# Fitting a minibinder to a sigma24 factor

A tyrosine, with its broad ring and polar tip, stands on one of this target's helices, in a neighborhood of both hydrophobic and acidic side chains. The target is an RNA polymerase sigma24 factor from Actinomycetes, and the binder is a helical miniprotein of 64 residues.

Target sequence: MGKPEWEREYVEYVSGRLPRLHRAAYLLCADAFQADDIVQATLTSLYLSWRRAVRADNLDGYVHRILVRRFLDERRRPWARVLLGGDQVPERAAETGPGYEERDSLMAALRTLPKGQRAVIVLRYFSDLSVEATAEALGCSVGNVKSQCSRGLAALRTTLGETALGKTGWQA

Starting binder sequence: SLEEFLRESERAADEAESLPELVRRFVAFVRGFLEGGSPDDEEAFRAQRRIFLRIMERLEREEQ

Structure prediction before any mutation:
Amino acid sequence: MGKPEWEREYVEYVSGRLPRLHRAAYLLCADAFQADDIVQATLTSLYLSWRRAVRADNLDGYVHRILVRRFLDERRRPWARVLLGGDQVPERAAETGPGYEERDSLMAALRTLPKGQRAVIVLRYFSDLSVEATAEALGCSVGNVKSQCSRGLAALRTTLGETALGKTGWQA
Amino acid sequence: SLEEFLRESERAADEAESLPELVRRFVAFVRGFLEGGSPDDEEAFRAQRRIFLRIMERLEREEQ
């Protein structure tokens, strides 16, 4: 009885975009369980803000900003603090299923990046946000976005090789 | 009760046959918590998670 008319629009949008949104989350997290958490949180936030979101110039951009803010998030933790955490690399394998090892060499390489670099690359090249929109989403300067992007791509080249990275279409 | 609502929601999600139907079940669950106002964000998040995981399982099957 009490369901709003716009819920049908929300369901249609989410159903059509969920695979791509989930893949963005997986690229960010390199952990299927964490990716599931942030997608769930994103869908809930989108539901609560749906009427504002549909008035945005770029609805997909709006949604991806929610996603990345949830990823960097843990409440009030600016992504700059992630850079201060040192080189504590989780030793546990990030795989939860057989297909991840083969298909996800890009994923494994992204996992070696600091969270800030990873977020910049996913927003810029998977989500197609401008440098300015990326800076706004991450709460940092445009200069910081550019430098983190450059460092992240260089690290990916080292891990993947130039030919493999070229196949992604991700170039500075 | 809330507990019975959660169990029935999970059963309905298990029986759903399409991604839009699963998304509709997730939305109904979110709306129920907003209208009830009872659980805090963390409890609501955990309860929603079970339905959401069914969505992810269906998505993985459809990629094949």

All structures and binding effects described here are computed, and only experiments could confirm them. Each trial mutates the working design, meaning the best design so far, and is compared with it.

## The binder's second and third helices

What happens with asparagine in place of Gln48 and leucine in place of Ile55, both on the binder's third helix? Predicted affinity decreases. One mutation shortens an amide side chain, and the other moves the branch point of a hydrophobic one. Neither the starting binder nor this variant has a reliable placement on the target, so no contact can explain the result. The starting binder remains the working design.

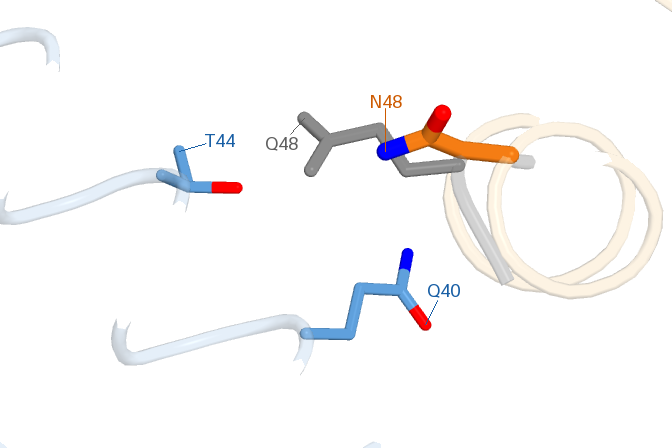
Asparagine in place of binder Gln48, with the old side chain gray, the new one orange, and target Gln40 and Thr44 blue. Here and below, any dashes link polar atoms that lie close in one sampled model; the description keeps to bonds found in a majority of the models.

How does the binder fare with isoleucine in place of Val23 on its second helix and glutamine in place of Arg49 on its third? The predicted effect is negative. The pair adds a little hydrophobic bulk and removes a positive charge, but the binding arrangement stays uncertain and the two effects cannot be separated. Neither mutation is kept.

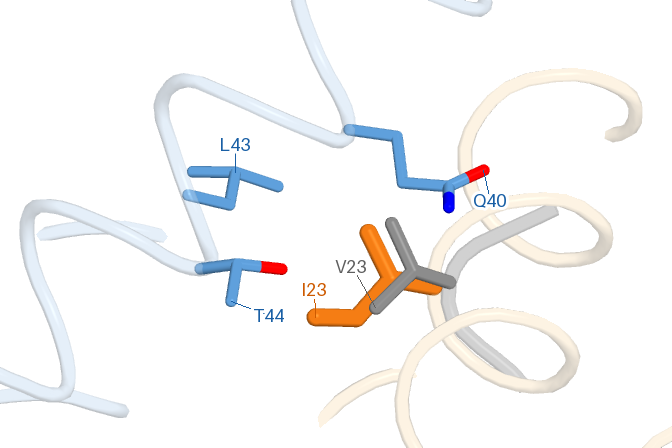
Isoleucine in place of binder Val23, shown with target Gln40, Leu43 and Thr44.

What follows from tyrosine in place of both Arg31, on the binder's second helix, and Phe45, on its third? This trial decreases predicted affinity and is set aside. Tyrosine offers a ring for packing and a hydroxyl for hydrogen bonding, but the modelled complex is too uncertain to show whether either finds a partner.

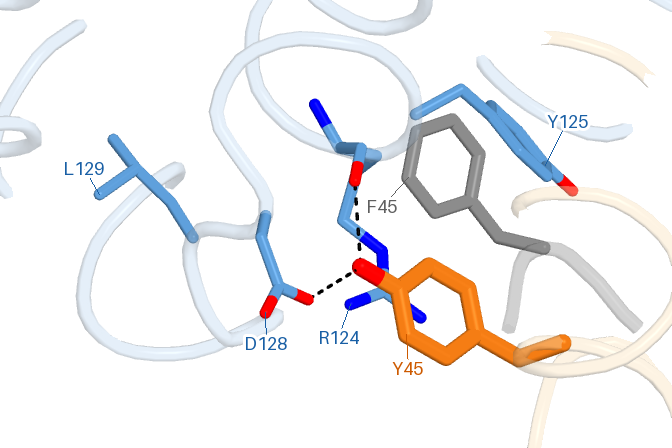
Tyrosine in place of binder Phe45, shown with target Arg124, Tyr125, Asp128 and Leu129.

What does asparagine in place of binder Arg31 do? Its predicted effect is negative, so arginine stays. A long, positively charged side chain becomes short and neutral, and there is no dependable interface from which to read the cause of the loss.

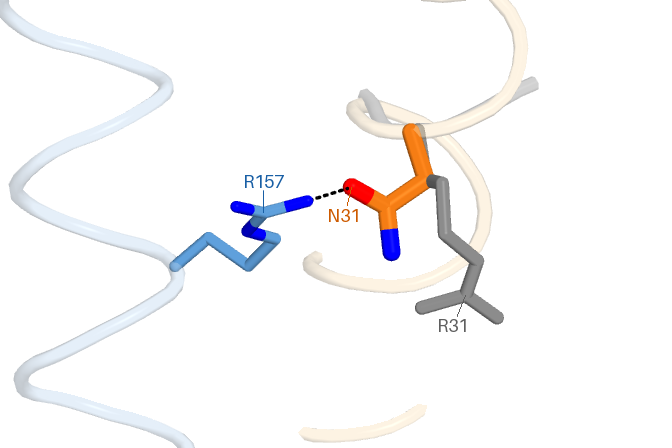
Asparagine in place of binder Arg31, shown with target Arg157.

And tyrosine in place of binder Arg31, on its own? Predicted affinity decreases, again without a trustworthy binding geometry, and the mutation is dropped. Since a small amide and a large ring both fall short of arginine, its charge or flexible reach may be useful here.

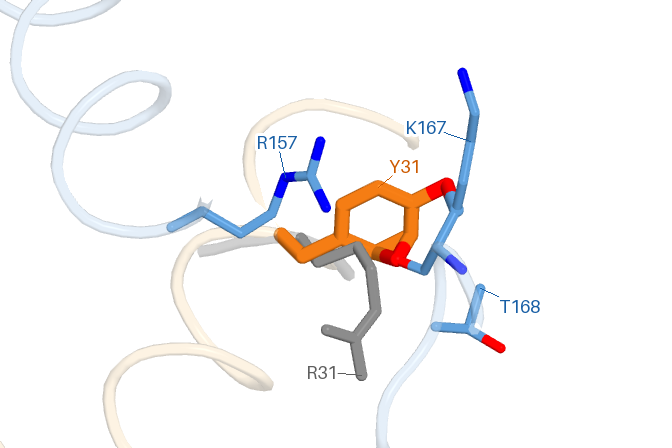
Tyrosine in place of binder Arg31, shown with target Arg157, Lys167 and Thr168.

What comes of histidine in place of binder Phe45? The predicted effect is negative, and phenylalanine is retained. Histidine keeps a ring on the third helix while making it smaller and more polar. With the binder's position still unresolved, contacts offer no explanation.

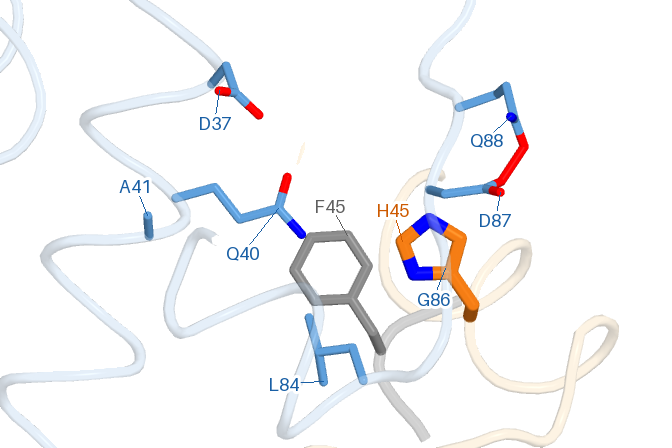
Histidine in place of binder Phe45, shown with target residues including Asp37, Gln40, Ala41 and Leu84.

What if the binder has aspartate in place of both Glu35, on the second helix, and Leu59, on the third? Predicted affinity decreases, and both mutations are discarded. Aspartate generally supports a helix less well than either residue, and at position 59 it also exchanges hydrophobic surface for charge. These are only possible costs, as the variant has no well-defined place on the target.

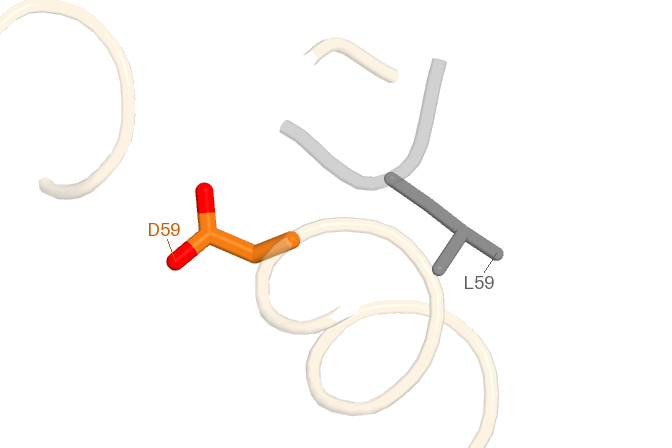
Aspartate in place of binder Leu59, with no target residue near enough to draw.

What happens with alanine in place of Val27 on the binder's second helix and tyrosine in place of Phe52 on its third? Predicted affinity increases greatly, and both mutations enter the working design. The binder now takes up a well-defined position. Its Ala27 nestles against target Glu7, Tyr10 and Tyr47. Its Tyr52 lies against target Asp36, Val39, Gln40 and Leu43, and forms a hydrogen bond to that aspartate.

Alanine's small methyl group may let the helix approach the target's tyrosines more closely than branched valine would. Tyrosine at position 52 plausibly suits a mixed surface, giving a ring to the hydrophobic residues and a hydroxyl to the carboxylate. This trial alone cannot divide the credit.

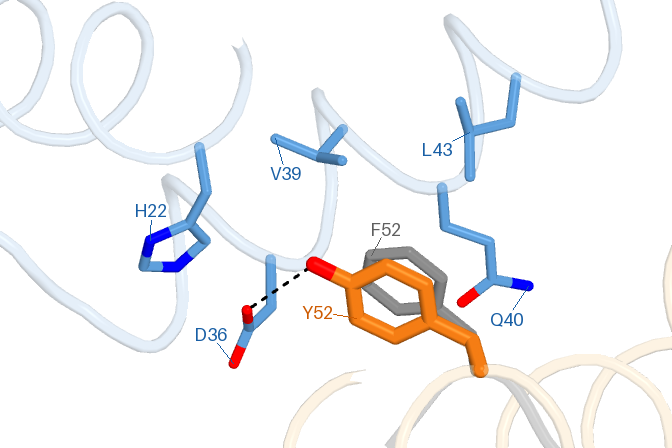
Tyrosine in place of binder Phe52, shown with target His22, Asp36, Val39, Gln40 and Leu43.

## The target's valines and acidic residues

How does the working design respond to lysine in place of Val23 and threonine in place of Gln48? The predicted effect is strongly negative, and neither is kept. Binder Val23 rests on target Val11 and Val14, while binder Gln48 hydrogen-bonds to target Gln40 and Thr44. With the mutations, the binder can no longer be placed reliably. A charge pressed against valines is a plausible cost, though threonine, short and less suited to helices, may contribute.

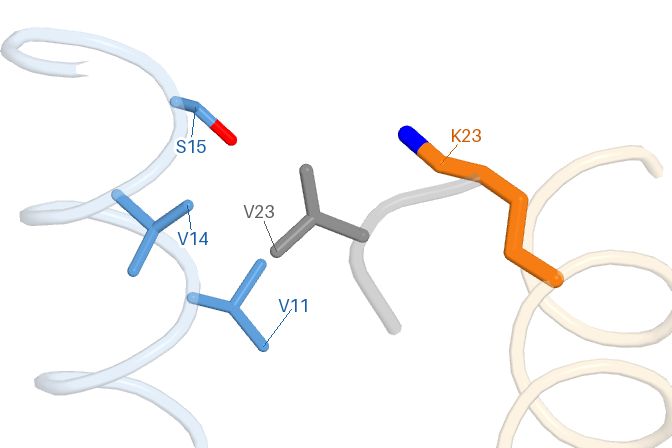
Lysine in place of binder Val23, shown with target Val11, Val14 and Ser15.

What about tryptophan in place of binder Arg31, together with lysine in place of binder Arg49? Predicted affinity decreases, so both arginines stay. Arg31 touches target Lys3 and Tyr47 and forms a salt bridge with target Glu7. Tryptophan spreads over target Met1 through Pro4 and still touches Tyr47, but gives up the bridge.

At position 49, lysine preserves arginine's salt bridge with target Asp37, while losing its packing against target Asp36 and Gln40 and its hydrogen bond to the latter. Binder Phe45 gains contact with target Asp37. The added contacts apparently do not repay those lost, although either mutation could be responsible.

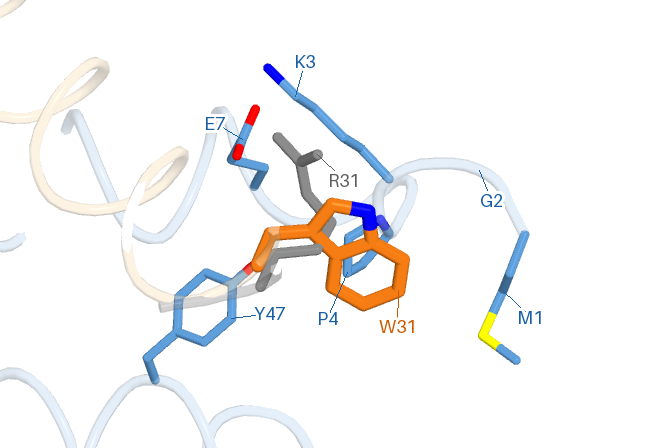
Tryptophan in place of binder Arg31, shown with target Met1 through Pro4, Glu7 and Tyr47.

What does leucine in place of binder Val23 do? Predicted affinity is essentially unchanged, and the working design keeps valine. Leucine maintains the packing against target Val11 and Val14 and also reaches target Ser15. Elsewhere, binder Ala27 loses touch with target Tyr10, and binder Arg49 with target Asp36. Gains and losses may cancel, and this patch seems to accept either hydrophobic side chain.

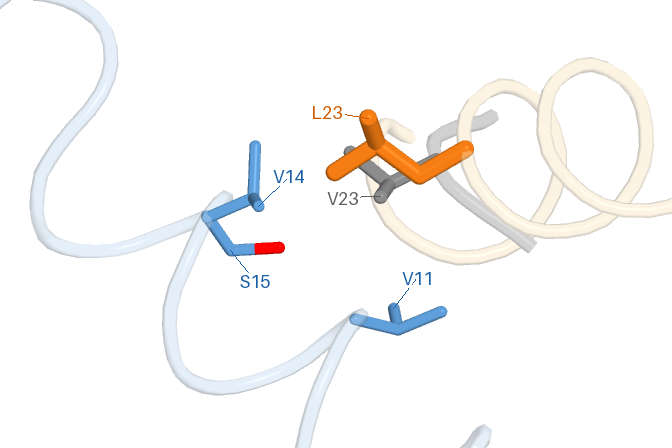
Leucine in place of binder Val23, shown with target Val11, Val14 and Ser15.

What follows from asparagine in place of binder Gln48 and tyrosine in place of its neighbor Arg49? Predicted affinity decreases sharply, and the pair is dropped. The shorter amide only grazes target Gln40 and Thr44, where glutamine makes hydrogen bonds. Tyrosine still leans on target Asp36, but lacks arginine's salt bridge to target Asp37 and its hydrogen bond and packing with target Gln40. Thinning this polar network may explain the loss, though each mutation's share is unknown.

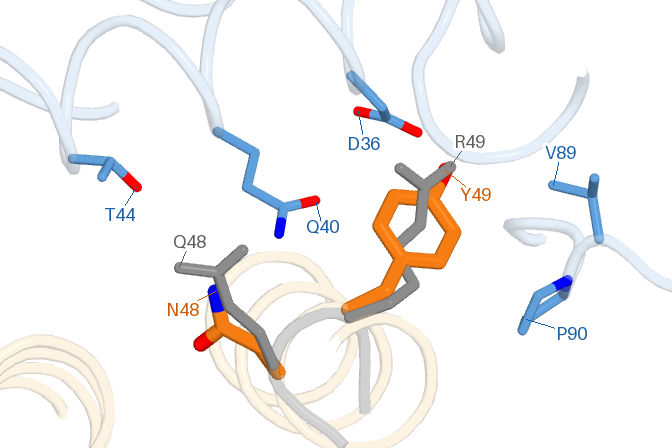
Tyrosine in place of binder Arg49 and asparagine in place of binder Gln48, shown with target residues including Asp36, Gln40 and Thr44.

How does the binder fare with leucine in place of Arg31 and histidine in place of Leu53? The predicted effect is large and negative, leaving the working design as it is. The variant has no dependable binding arrangement. Leucine cannot reproduce arginine's salt bridge with target Glu7, which fits the other trials at position 31. Binder Leu53, on the third helix, only brushes target Asp36, but a polar ring there might disturb the binder's own packing.

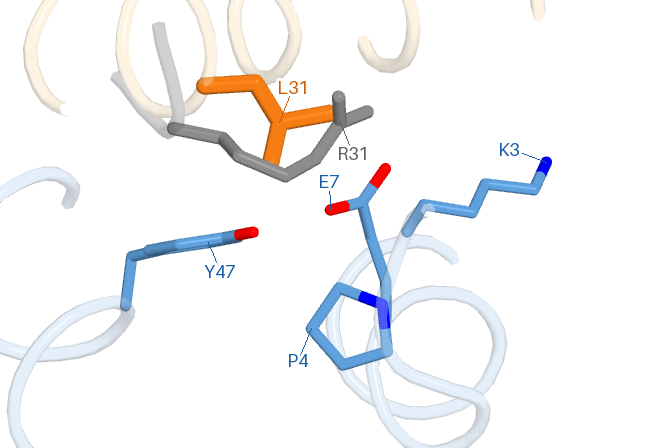
Leucine in place of binder Arg31, shown with target Lys3, Pro4, Glu7 and Tyr47.

What if leucine in place of binder Val23 is combined with phenylalanine in place of binder Tyr52? Predicted affinity decreases steeply, and neither mutation is adopted. The binder's placement becomes uncertain. Because the same leucine is about neutral alone, the evidence points to position 52. Phenylalanine retains the ring that lies against target Val39 and Leu43 but lacks the hydroxyl, suggesting that the hydrogen bond to target Asp36 helps anchor the interface.

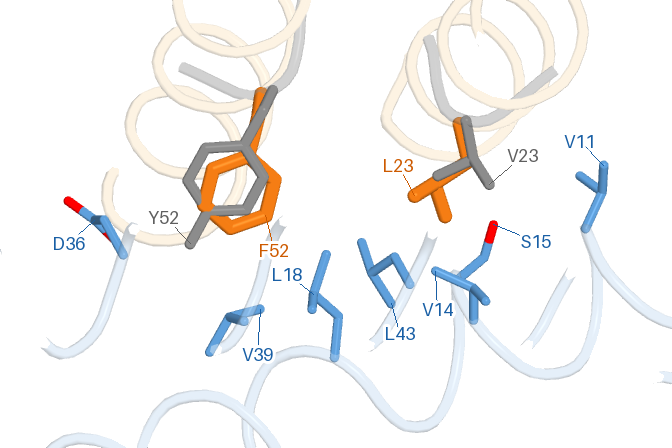
Phenylalanine in place of binder Tyr52 and leucine in place of binder Val23, shown with target residues including Val11, Val14, Asp36, Val39 and Leu43.

## Around target Thr44, Tyr47 and Leu48

What comes of asparagine in place of Leu34 on the binder's second helix and leucine in place of Gln48 on its third? The predicted effect is positive, and both are carried forward. Binder Asn34 touches target Leu48, just as the leucine it replaces does. The binder's new Leu48 gives up glutamine's hydrogen bonds to target Gln40 and Thr44 and scarcely reaches either residue.

These contacts do not explain the gain, and neither mutation is tested alone. They do suggest that hydrogen bonds from position 48 are dispensable, so their loss is unlikely to be the whole reason for the earlier decreases.

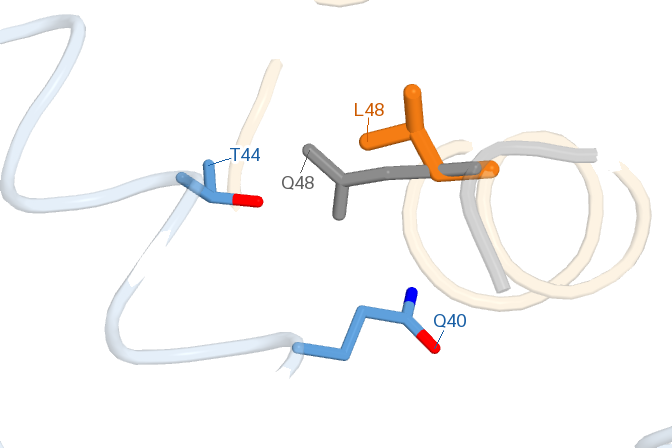
Leucine in place of binder Gln48, shown with target Gln40 and Thr44.

What does leucine in place of Pro39 do, in the loop between the binder's second and third helices? Predicted affinity increases, and the mutation joins the working design. Proline makes no consistent contact with the target, whereas leucine settles against target Thr44 and Leu48. Binder Phe45 loses contact with target Gln40, and binder Met56 with target Arg92. The gain belongs to this single mutation, probably because a longer hydrophobic side chain brings the loop into the interface.

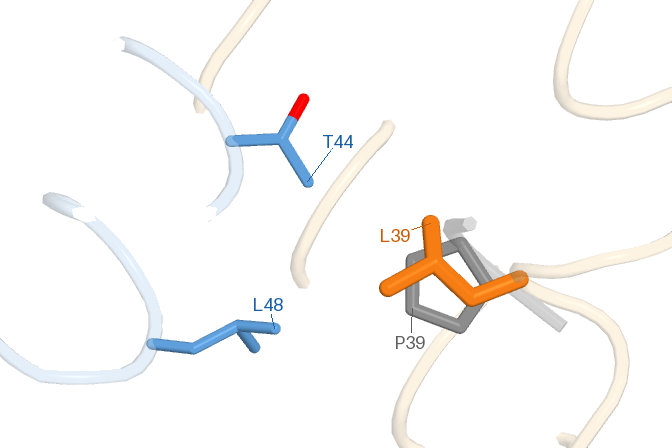
Leucine in place of binder Pro39, shown with target Thr44 and Leu48.

What happens with phenylalanine in place of binder Ala27 and histidine in place of binder Leu48? The predicted effect is strongly negative, and both are discarded. The variant has no reliable position on the target. Alanine sits against target Glu7, Tyr10 and Tyr47, where a large ring may not fit, a reading consistent with the earlier gain when valine gives way to alanine. Binder Leu48 only skims target Gln40 and Thr44, but histidine there could share the blame.

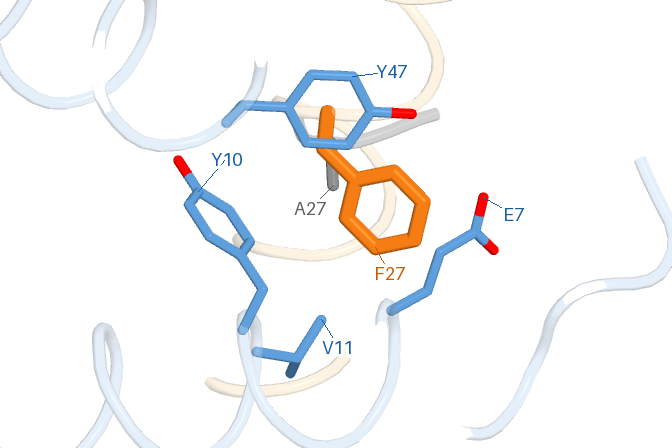
Phenylalanine in place of binder Ala27, shown with target Glu7, Tyr10, Val11 and Tyr47.

## The whole interface

The best design overall differs from the start by carrying Ala27, Asn34, Leu39, Leu48 and Tyr52. Its predicted affinity is far higher, and its interface is modelled with confidence.

Final binder sequence: SLEEFLRESERAADEAESLPELVRRFAAFVRGFNEGGSLDDEEAFRALRRIYLRIMERLEREEQ

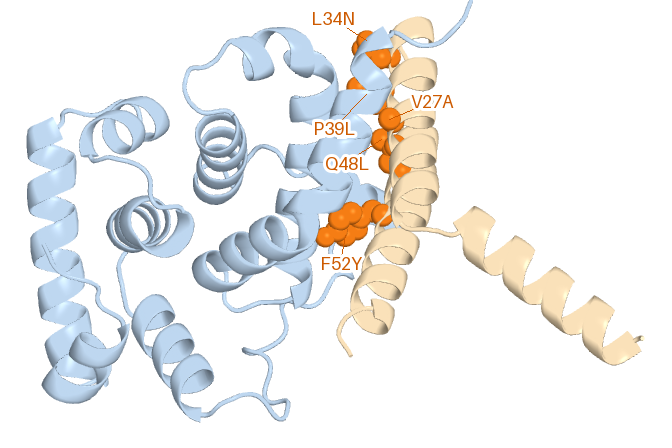
The whole final complex, with the target pale blue, the binder pale orange, and side chains that differ from the start as orange spheres.

The predictions favor two binder helices laid along a largely hydrophobic strip. Binder Val23 covers target Val11 and Val14, binder Phe26 meets target Gln40 and Leu43, and binder Val30 meets target Thr44, Tyr47 and Leu48. Binder Met56 and Leu59 gather around target Leu18, while leucine at loop position 39 extends the packing over target Thr44 and Leu48. Valine or leucine serves at position 23, and a small residue appears to suit position 27. Binder Asn34 and Leu48 are favored as a pair, for reasons the contacts leave open.

Alongside that strip, the predictions favor specific polar partners: tyrosine at position 52 to hydrogen-bond with target Asp36, arginine at 31 to pair with target Glu7, and arginine at 49 to hydrogen-bond with target Gln40. They argue most clearly against removing the hydroxyl of binder Tyr52 or replacing binder Arg31. On the weaker evidence of paired mutations, they also discourage a charge at position 23, bulk at position 27 and the loss of arginine at position 49.